The target is a DUF971 domain-containing protein from Actinomycetes, possibly a single domain of it.

Target sequence: MSSKPKAVLEGGPDGLKTRIVPITPPGVELRVAFEDGYERFKVTPRWADTPEGSLPVYEWVAHIAR

Starting antibody Fv, with heavy (HC) and light (LC) chains each numbered sequentially: VH: EVKLLESGPGLVAPSESLSITCTISGFSLTDYDVSWIRQPPGKGLEWLGVILFDGDTYFNSLFKSRLSITRDNSKSQVFLEMDSLQTDDTAMYYCAKEDEDIALDYWGQGTSVTVSS VL: EIVMTQSPKFMSTSIGDRVNITCKATQNVIPLVTWYQQKPGQSPQALIFLASTRNTGVPARFTGSGSGTDFTLTINNVKSEDLADYFCLQGFLDPLTFGSGTKLEIK

Computed backbone of the complex, before any changes:
Amino acid sequence: MSSKPKAVLEGGPDGLKTRIVPITPPGVELRVAFEDGYERFKVTPRWADTPEGSLPVYEWVAHIAR
Amino acid sequence: EVKLLESGPGLVAPSESLSITCTISGFSLTDYDVSWIRQPPGKGLEWLGVILFDGDTYFNSLFKSRLSITRDNSKSQVFLEMDSLQTDDTAMYYCAKEDEDIALDYWGQGTSVTVSS
Amino acid sequence: EIVMTQSPKFMSTSIGDRVNITCKATQNVIPLVTWYQQKPGQSPQALIFLASTRNTGVPARFTGSGSGTDFTLTINNVKSEDLADYFCLQGFLDPLTFGSGTKLEIK
Repeated sequence: MSSKPKAVLEGGPDGLKTRIVPITPPGVELRVAFEDGYERFKVTPRWADTPEGSLPVYEWVAHIAR
Repeated sequence: EVKLLESGPGLVAPSESLSITCTISGFSLTDYDVSWIRQPPGKGLEWLGVILFDGDTYFNSLFKSRLSITRDNSKSQVFLEMDSLQTDDTAMYYCAKEDEDIALDYWGQGTSVTVSS
Repeated sequence: EIVMTQSPKFMSTSIGDRVNITCKATQNVIPLVTWYQQKPGQSPQALIFLASTRNTGVPARFTGSGSGTDFTLTINNVKSEDLADYFCLQGFLDPLTFGSGTKLEIK
């Protein structure tokens, strides 16, 4: 059983609790559903050590309202 | 039923500008990103840029100074503009739908652009 | 930007053979790699995504493997309809980059 590669999210609203999420291609940005819209995260060159391994870090860019 | 269709000028004189229209059906531009890719004769594919579902754009840095990508959601059209064409810009130009798993899952048939005097 | 070094550039093979096409990335692209087939006169079609998952309708004789930097497309039991160009794409980092392509000819 294989799983999708994952990312670590930095920044954005404090209420966004889940901070390790699957990466979807193309992986330049991730859109994460939150409240009435989406939070946009962009890939960085940084990697973070986690219990799931070394994961790429994505940093918050903006909120998109629906 | 997802379809993309490119329409371009065919022949462009050196130093002129290129305009290509991608007409889509079977999905909404407000739901999916659309990328532009080109393939020079006998060469590999080059990713040019993308317009995101929210209208933001990203460009390959090699082309960024010459490229513009815009859209008209009501007409289901995405537009590629490229300035200052030279002969090495001769290529097949494609638009493609982005997919969260497959990356570029549906491609148009492409439109051939030749830059020649 | 990430360079995808694809090899071989050309391959001539016989029906029934096994073919391996490789892409090597200059840095970790995790398994965000898609393999495309482009038959003569056609646009590319996705064969394998996430390095190893077959797209709908793709025959089982096409398999993909790898993670990180080294990726392989394998065609088992090559058939005449496999005459095409094959490309990898890394979908992880901007700008998206393709391998240089492999032209497969069937003898």

All structures and binding outcomes here come from computation, and none has been measured.

What does HC F53Y/Y58F with LC I30G do to the starting design?

Prediction: Affinity decreases sharply. In the starting design, HC Phe53 lies against target Arg31, HC Tyr58 hydrogen-bonds to target Glu29 and Arg40, and LC Ile30 rests on target Pro5 and Trp47. The mutant cannot be placed reliably, so its contacts are unknown. Glycine offers no side chain to cover that nonpolar patch, a plausible cost, though the substitutions cannot be separated.

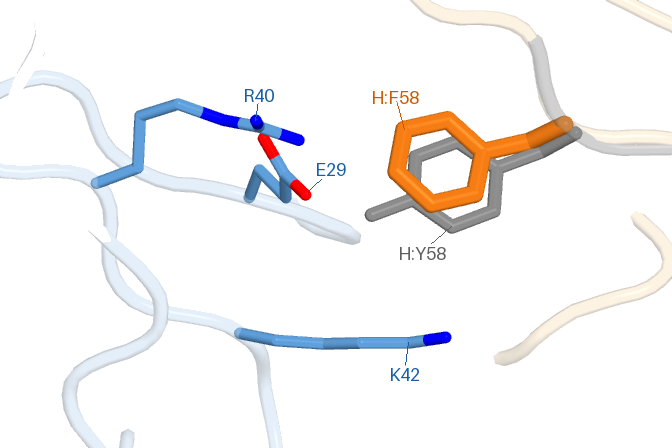
HC Y58F, overlaid on the earlier pose near target Glu29, Arg40 and Lys42, with the old side chain gray, the new one orange and target residues blue. Here and below, any dashes link polar atoms that lie close in one sampled model; the text follows the consensus of the predictions, so the two can differ.

How does HC D56S with LC F92L fare?

Prediction: The pair destabilizes the complex. HC Asp56 forms a salt bridge with target Arg40, while LC Phe92, in CDR-L3, contacts target Val43, Trp47 and Pro56 and makes a backbone hydrogen bond to Val28. The mutant's pose is uncertain, but leucine may fill this hydrophobic site less well than a ring.

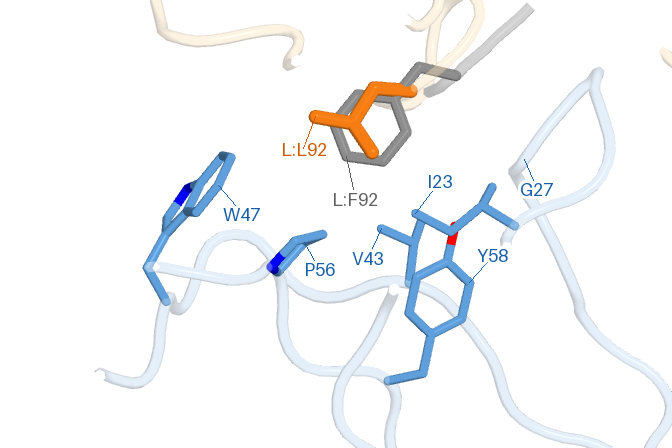
LC F92L near target Val43, Trp47 and Pro56.

What follows from HC Y58F/A103L with LC L32F?

Prediction: The effect is neutral. HC Phe58 lacks the hydroxyl that bonded to target Glu29 and Arg40, and leans on target Val28 instead. HC Leu103 still meets target Pro25, and LC Phe32 keeps target Pro5, Ile23 and Pro25. Elsewhere, HC Glu100 gains a backbone hydrogen bond to target Lys4, while the HC Asp56 salt bridge and the bond from LC Gly91 to target Gly27 disappear. Gains and losses seem to cancel.

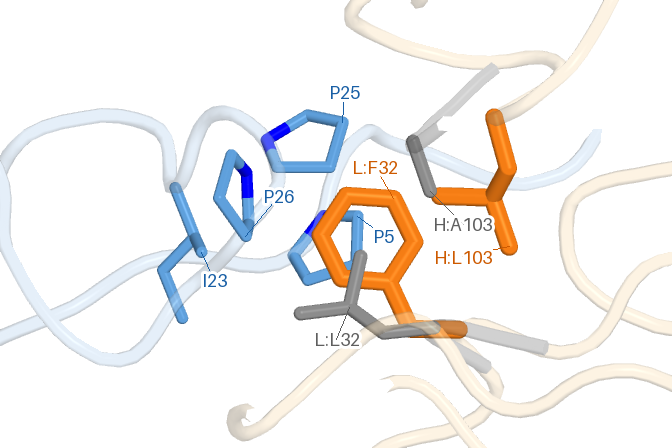
LC L32F and HC A103L beside target Pro5, Ile23, Pro25 and Pro26.

What happens with HC D101K and LC P31T/L32I?

Prediction: Affinity is essentially unchanged. HC Lys101 replaces a salt bridge to target Lys4 with neighboring positive charges. LC Thr31 only grazes target Pro5, where proline sat snugly, and LC Ile32 preserves leucine's contacts. New packing of HC Phe53 on target Ile64 and LC Leu50 on target Pro25 may compensate, and the salt bridge appears dispensable here.

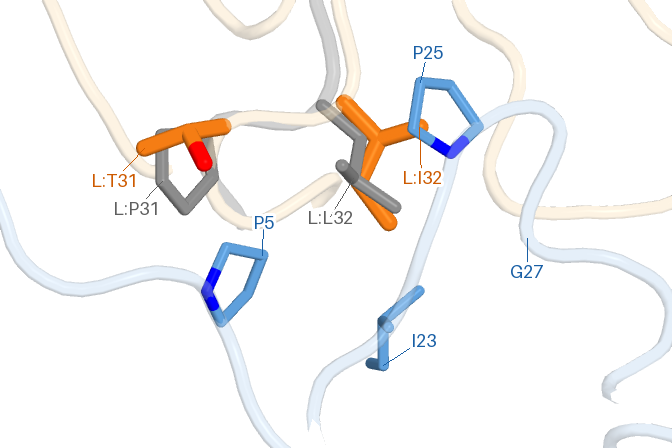
LC P31T/L32I near target Pro5, Ile23 and Pro25.

What is the effect of LC F92I/D94L?

Prediction: The mutant is strongly deleterious. It removes the LC Phe92 ring from target Val43, Trp47 and Pro56 and makes LC Asp94, which touches target Val28, hydrophobic. No dependable pose emerges. Branched isoleucine may be a poor stand-in for the flat ring.

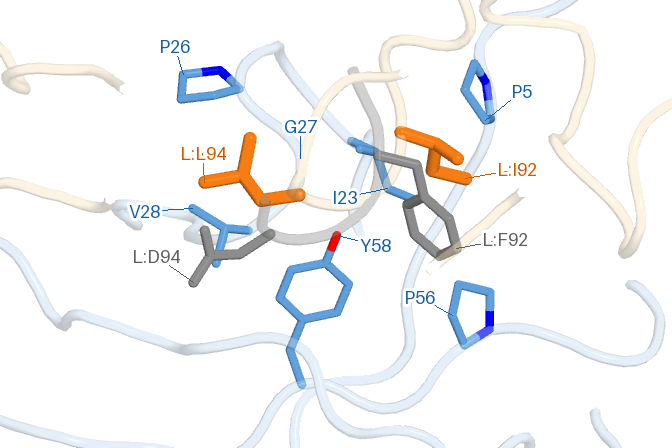
LC F92I/D94L near target Gly27, Val28 and Pro56.

How does HC D99Y/A103S with LC P31L compare?

Prediction: It is inferior by the score. In the working design, HC Asp99 brushes target Pro25, HC Ala103 sits against it, and LC Pro31 meets target Pro5. The mutant's placement is unresolved. Added bulk or a new hydroxyl could disturb these proline contacts, but the cause is unclear.

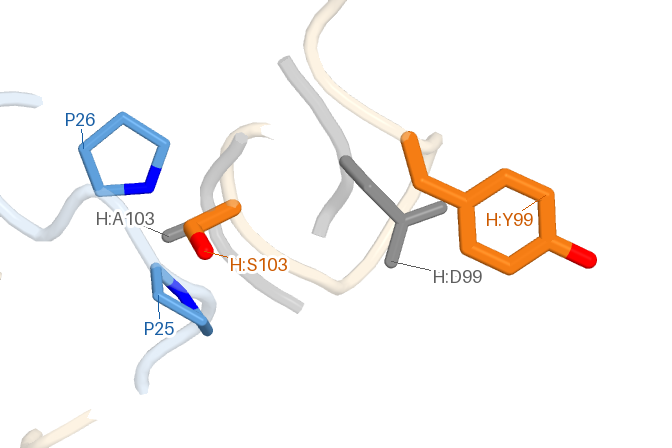
HC D99Y/A103S, overlaid on the earlier pose beside target Pro25 and Pro26.

What about LC F92S/D94F?

Prediction: The complex is greatly destabilized. Small, polar serine cannot cover the hydrophobic target surface that LC Phe92 occupies. Although the mutant's contacts are unknown, a ring at LC 94, formerly beside target Val28, apparently cannot make up for it.

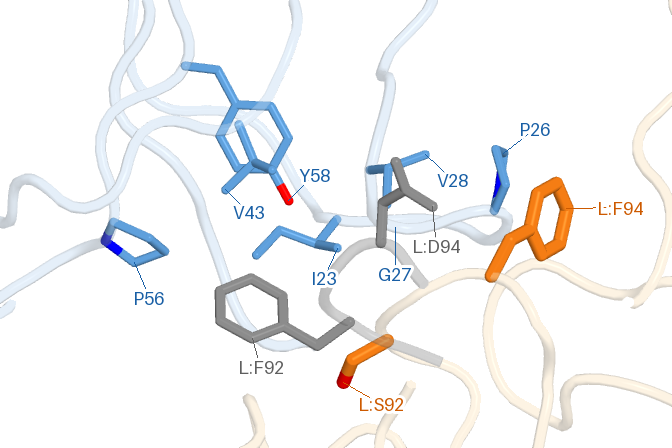
LC F92S/D94F near target Val28, Val43 and Pro56.

What does HC I102L with LC P31A do?

Prediction: Affinity decreases. HC Ile102 has no persistent target contact, LC Pro31 touches target Pro5, and the mutant has no trustworthy pose. Contacts explain little here, though losing a rigid proline might loosen CDR-L1.

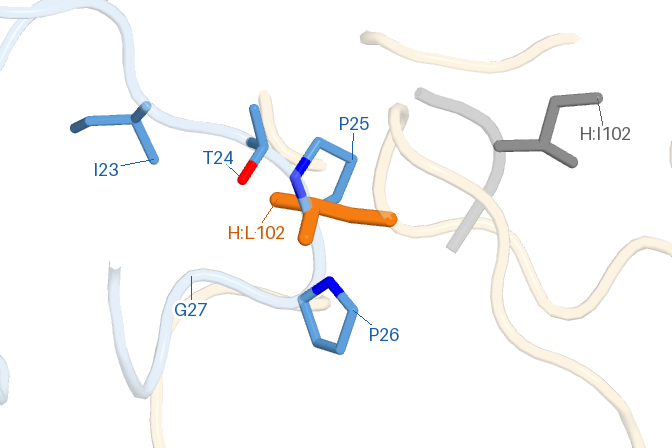
HC I102L, overlaid on the earlier pose near target Ile23 through Gly27.

How does CDR-H3 respond to HC E100D/A103P?

Prediction: These substitutions are neutral together. HC Asp100 exchanges glutamate's contact with target Thr24 for a backbone hydrogen bond to target Lys4, and nonpolar HC Pro103 stays against target Pro25. LC Leu32 and Leu96 slip off target Pro25 and Pro26, respectively, and HC Tyr58 loses its bond to target Arg40, all at no apparent net cost.

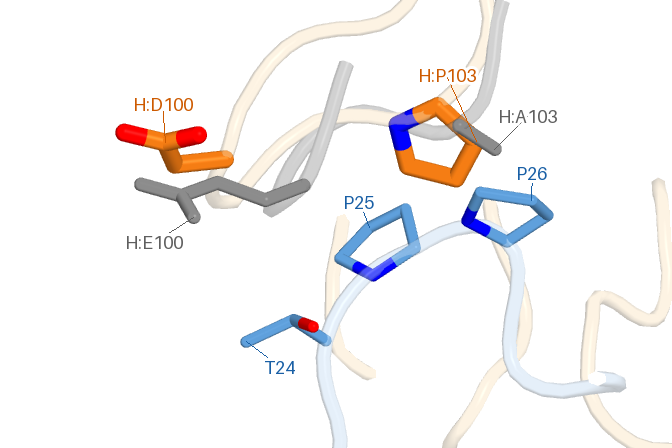
HC E100D/A103P beside target Thr24, Pro25 and Pro26.

What comes of HC L52H/I102Y?

Prediction: The pair is deleterious. HC Leu52 only skims target Glu29, and HC Ile102 makes no lasting target contact. With the mutant's pose in doubt, contacts cannot explain the loss; the polar rings might disturb the antibody's own loops.

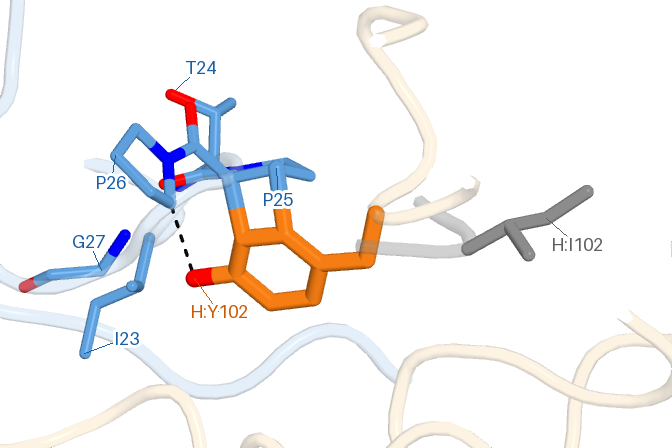
HC I102Y near target Ile23 through Gly27.

How does HC L52A/E100S with LC L32F perform?

Prediction: Affinity decreases steeply, and no reliable pose is found. HC 52 and 100 shrink beside target Glu29 and Thr24, while LC 32 grows beside target Pro5, Ile23 and Pro25. LC L32F appeared in a neutral mutant, so suspicion leans toward the shortened HC side chains or the combination.

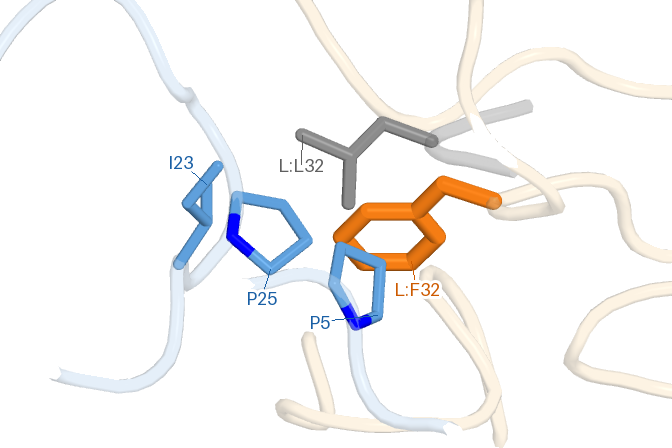
LC L32F beside target Pro5, Ile23 and Pro25.

What is the result of HC D33N/L52F/D56T?

Prediction: The complex is greatly stabilized. HC Phe52 reaches target Pro26 and Arg31, where leucine scarcely met Glu29. HC Thr56 trades the salt bridge with target Arg40 for a hydrogen bond to Arg31, and HC Asn33 shifts its light touch from target Arg31 to Pro25 and Pro26. HC Tyr58 loses its hydrogen bonds, and LC Leu32 leaves target Pro5.

Aromatic rings pair well with proline and arginine, so better coverage of Pro26 and Arg31 may explain the gain, although no substitution is isolated. All three carry forward as the working design.

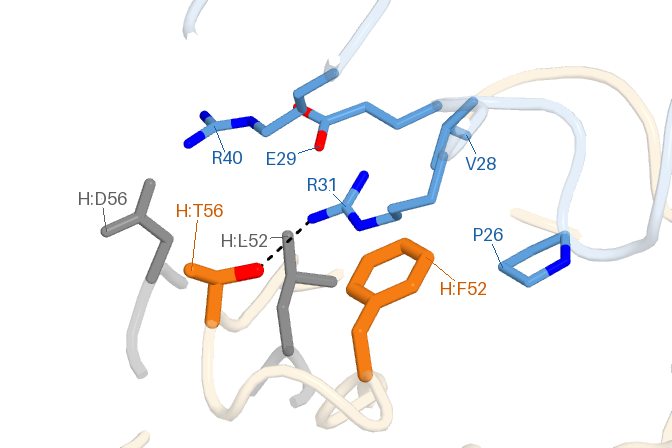
HC L52F/D56T near target Pro26, Glu29, Arg31 and Arg40.

What does HC F52Q/E98V/E100T do to this working design?

Prediction: It is far inferior by the score. HC Gln52 loses target Pro26 and hardly reaches Arg31. HC Val98 retains only a faint touch on target Pro25, where glutamate lay against both Pro25 and Pro26. HC Thr100 contacts target Thr24 but gives up the salt bridge that Glu100 makes with target Lys4 in the working design. Thinner packing and the lost charge pair may both contribute.

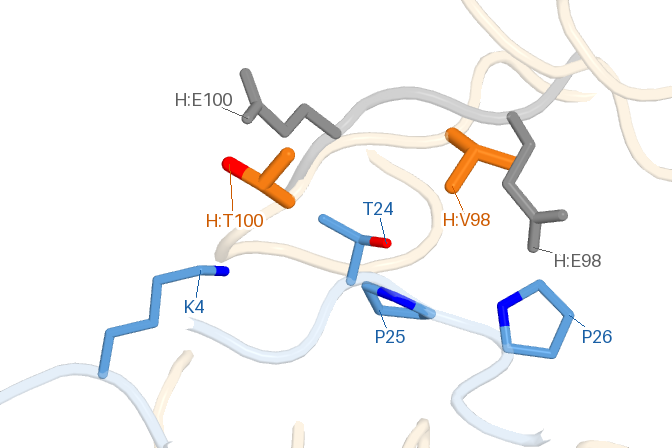
HC E98V/E100T near target Lys4, Thr24, Pro25 and Pro26.

How does HC Y58L/E100D with LC L93F fare?

Prediction: Affinity decreases. HC Leu58 keeps target Val28 but loses Glu29, and shorter HC Asp100 swaps the salt bridge to target Lys4 for a backbone hydrogen bond. LC Phe93 meets target Val43 just as leucine did. A new salt bridge from LC Asp94 to target Lys42 seems insufficient compensation.

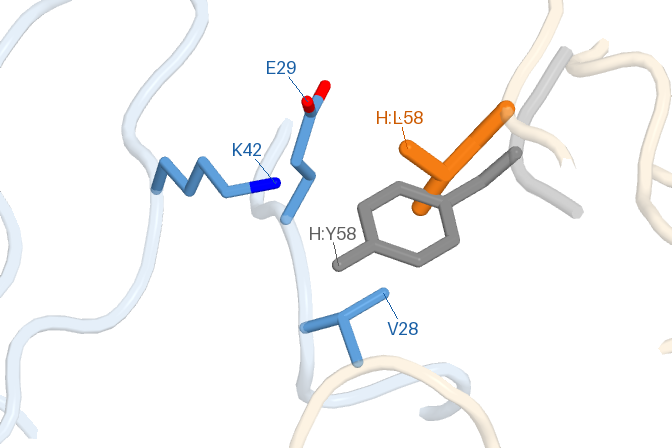
HC Y58L near target Val28, Glu29 and Lys42.

What happens with HC E98D and LC G91S?

Prediction: The pair is beneficial. HC Asp98 draws back from target Pro25 and Pro26, LC Ser91 preserves the backbone hydrogen bond to target Gly27, and LC Leu32 gains contact with target Pro25. The shorter acid may keep charge off the nonpolar prolines, or serine may steady CDR-L3, but the contacts do not settle this. Both substitutions join the working design.

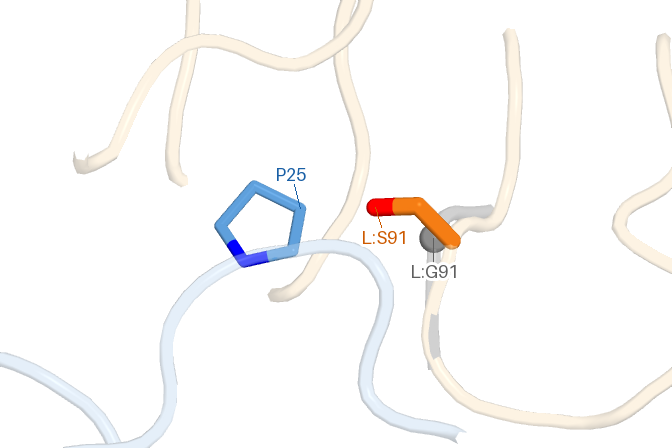
LC G91S near target Pro25.

What is the effect of HC F52V/D98M/A103L?

Prediction: The mutant severely destabilizes the complex. HC Val52 loses target Pro26 and only grazes Arg31. HC Met98 remains as peripheral as aspartate, and HC Leu103 keeps alanine's contact with target Pro25. LC Leu32 and Leu96 lose the target prolines, and HC Asp54 leaves target Ile64. As with glutamine at HC 52, the missing ring is a likely contributor.

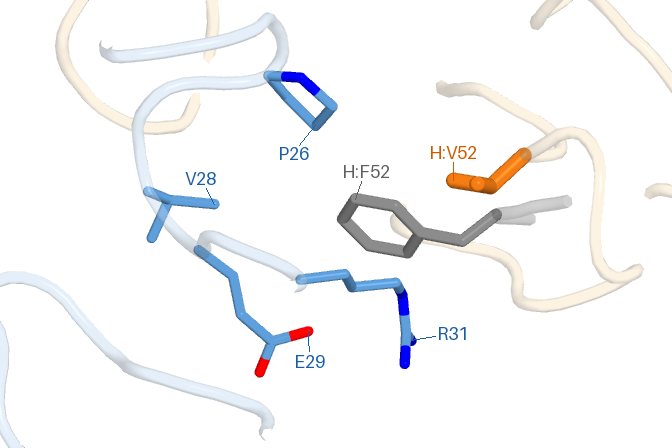
HC F52V near target Pro26, Glu29 and Arg31.

How does HC F53M with LC L32W compare?

Prediction: Affinity decreases greatly. HC Met53 makes no steady contact, whereas phenylalanine lay against target Arg31 and Tyr38. LC Trp32 extends beyond target Ile23 and Pro25 to Lys4, Pro5 and Thr24, and HC Asn33 gains a hydrogen bond to the target Pro25 backbone. The broader contact does not pay off, perhaps because the HC ring matters more or tryptophan crowds the site.

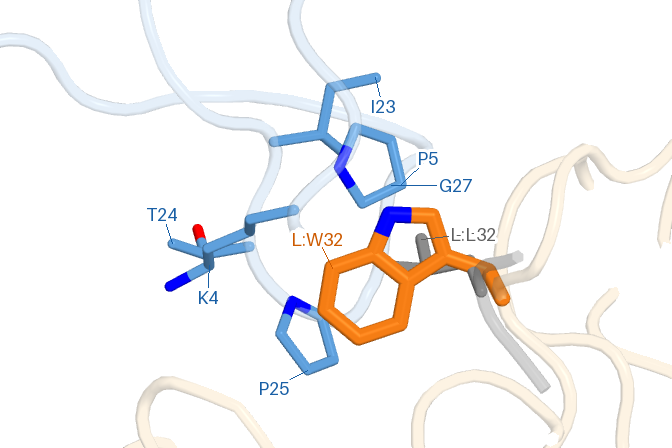
LC L32W beside target Lys4, Pro5, Ile23, Thr24 and Pro25.

The best design overall carries HC D33N/L52F/D56T/E98D and LC G91S. Its interface is confidently modelled, and it is predicted to be far superior to the start.

Final sequence: VH: EVKLLESGPGLVAPSESLSITCTISGFSLTDYNVSWIRQPPGKGLEWLGVIFFDGTTYFNSLFKSRLSITRDNSKSQVFLEMDSLQTDDTAMYYCAKDDEDIALDYWGQGTSVTVSS VL: EIVMTQSPKFMSTSIGDRVNITCKATQNVIPLVTWYQQKPGQSPQALIFLASTRNTGVPARFTGSGSGTDFTLTINNVKSEDLADYFCLQSFLDPLTFGSGTKLEIK

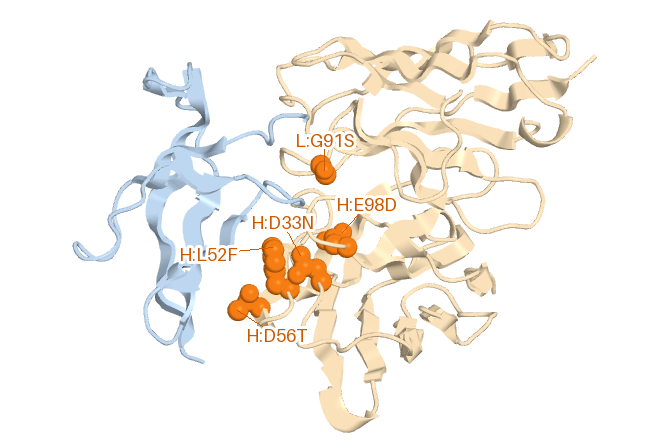
The final complex, with the target pale blue, the binder pale orange and side chains that differ from the start as orange spheres.

For this target, the predictions favor surrounding Arg31 with aromatic and polar side chains from CDR-H2. HC Phe52 spans target Pro26 and Arg31, HC Phe53 covers target Arg31 and Tyr38, and HC Asp54 and Thr56 give that arginine a salt bridge and a hydrogen bond. A ring also appears to suit HC 58, by target Val28 and Glu29.

The target loop from Ile23 to Val28 favors nonpolar neighbors of moderate size, such as HC Ala103 and LC Leu32 and Leu96, plus backbone hydrogen bonds from LC Ser91 and Phe92. The Phe92 ring and LC Leu93 cover target Val43, while LC Ile30 and Pro31 cover target Pro5. HC Asp101 pairs with target Lys4, though that charge seems less critical.

Because substitutions came in groups, individual roles remain inferences. The predictions argue most consistently against removing the rings at HC 52 and LC 92, and they suggest caution about altering HC Phe53, replacing LC Ile30 with glycine, or adding bulk merely to touch more of the target.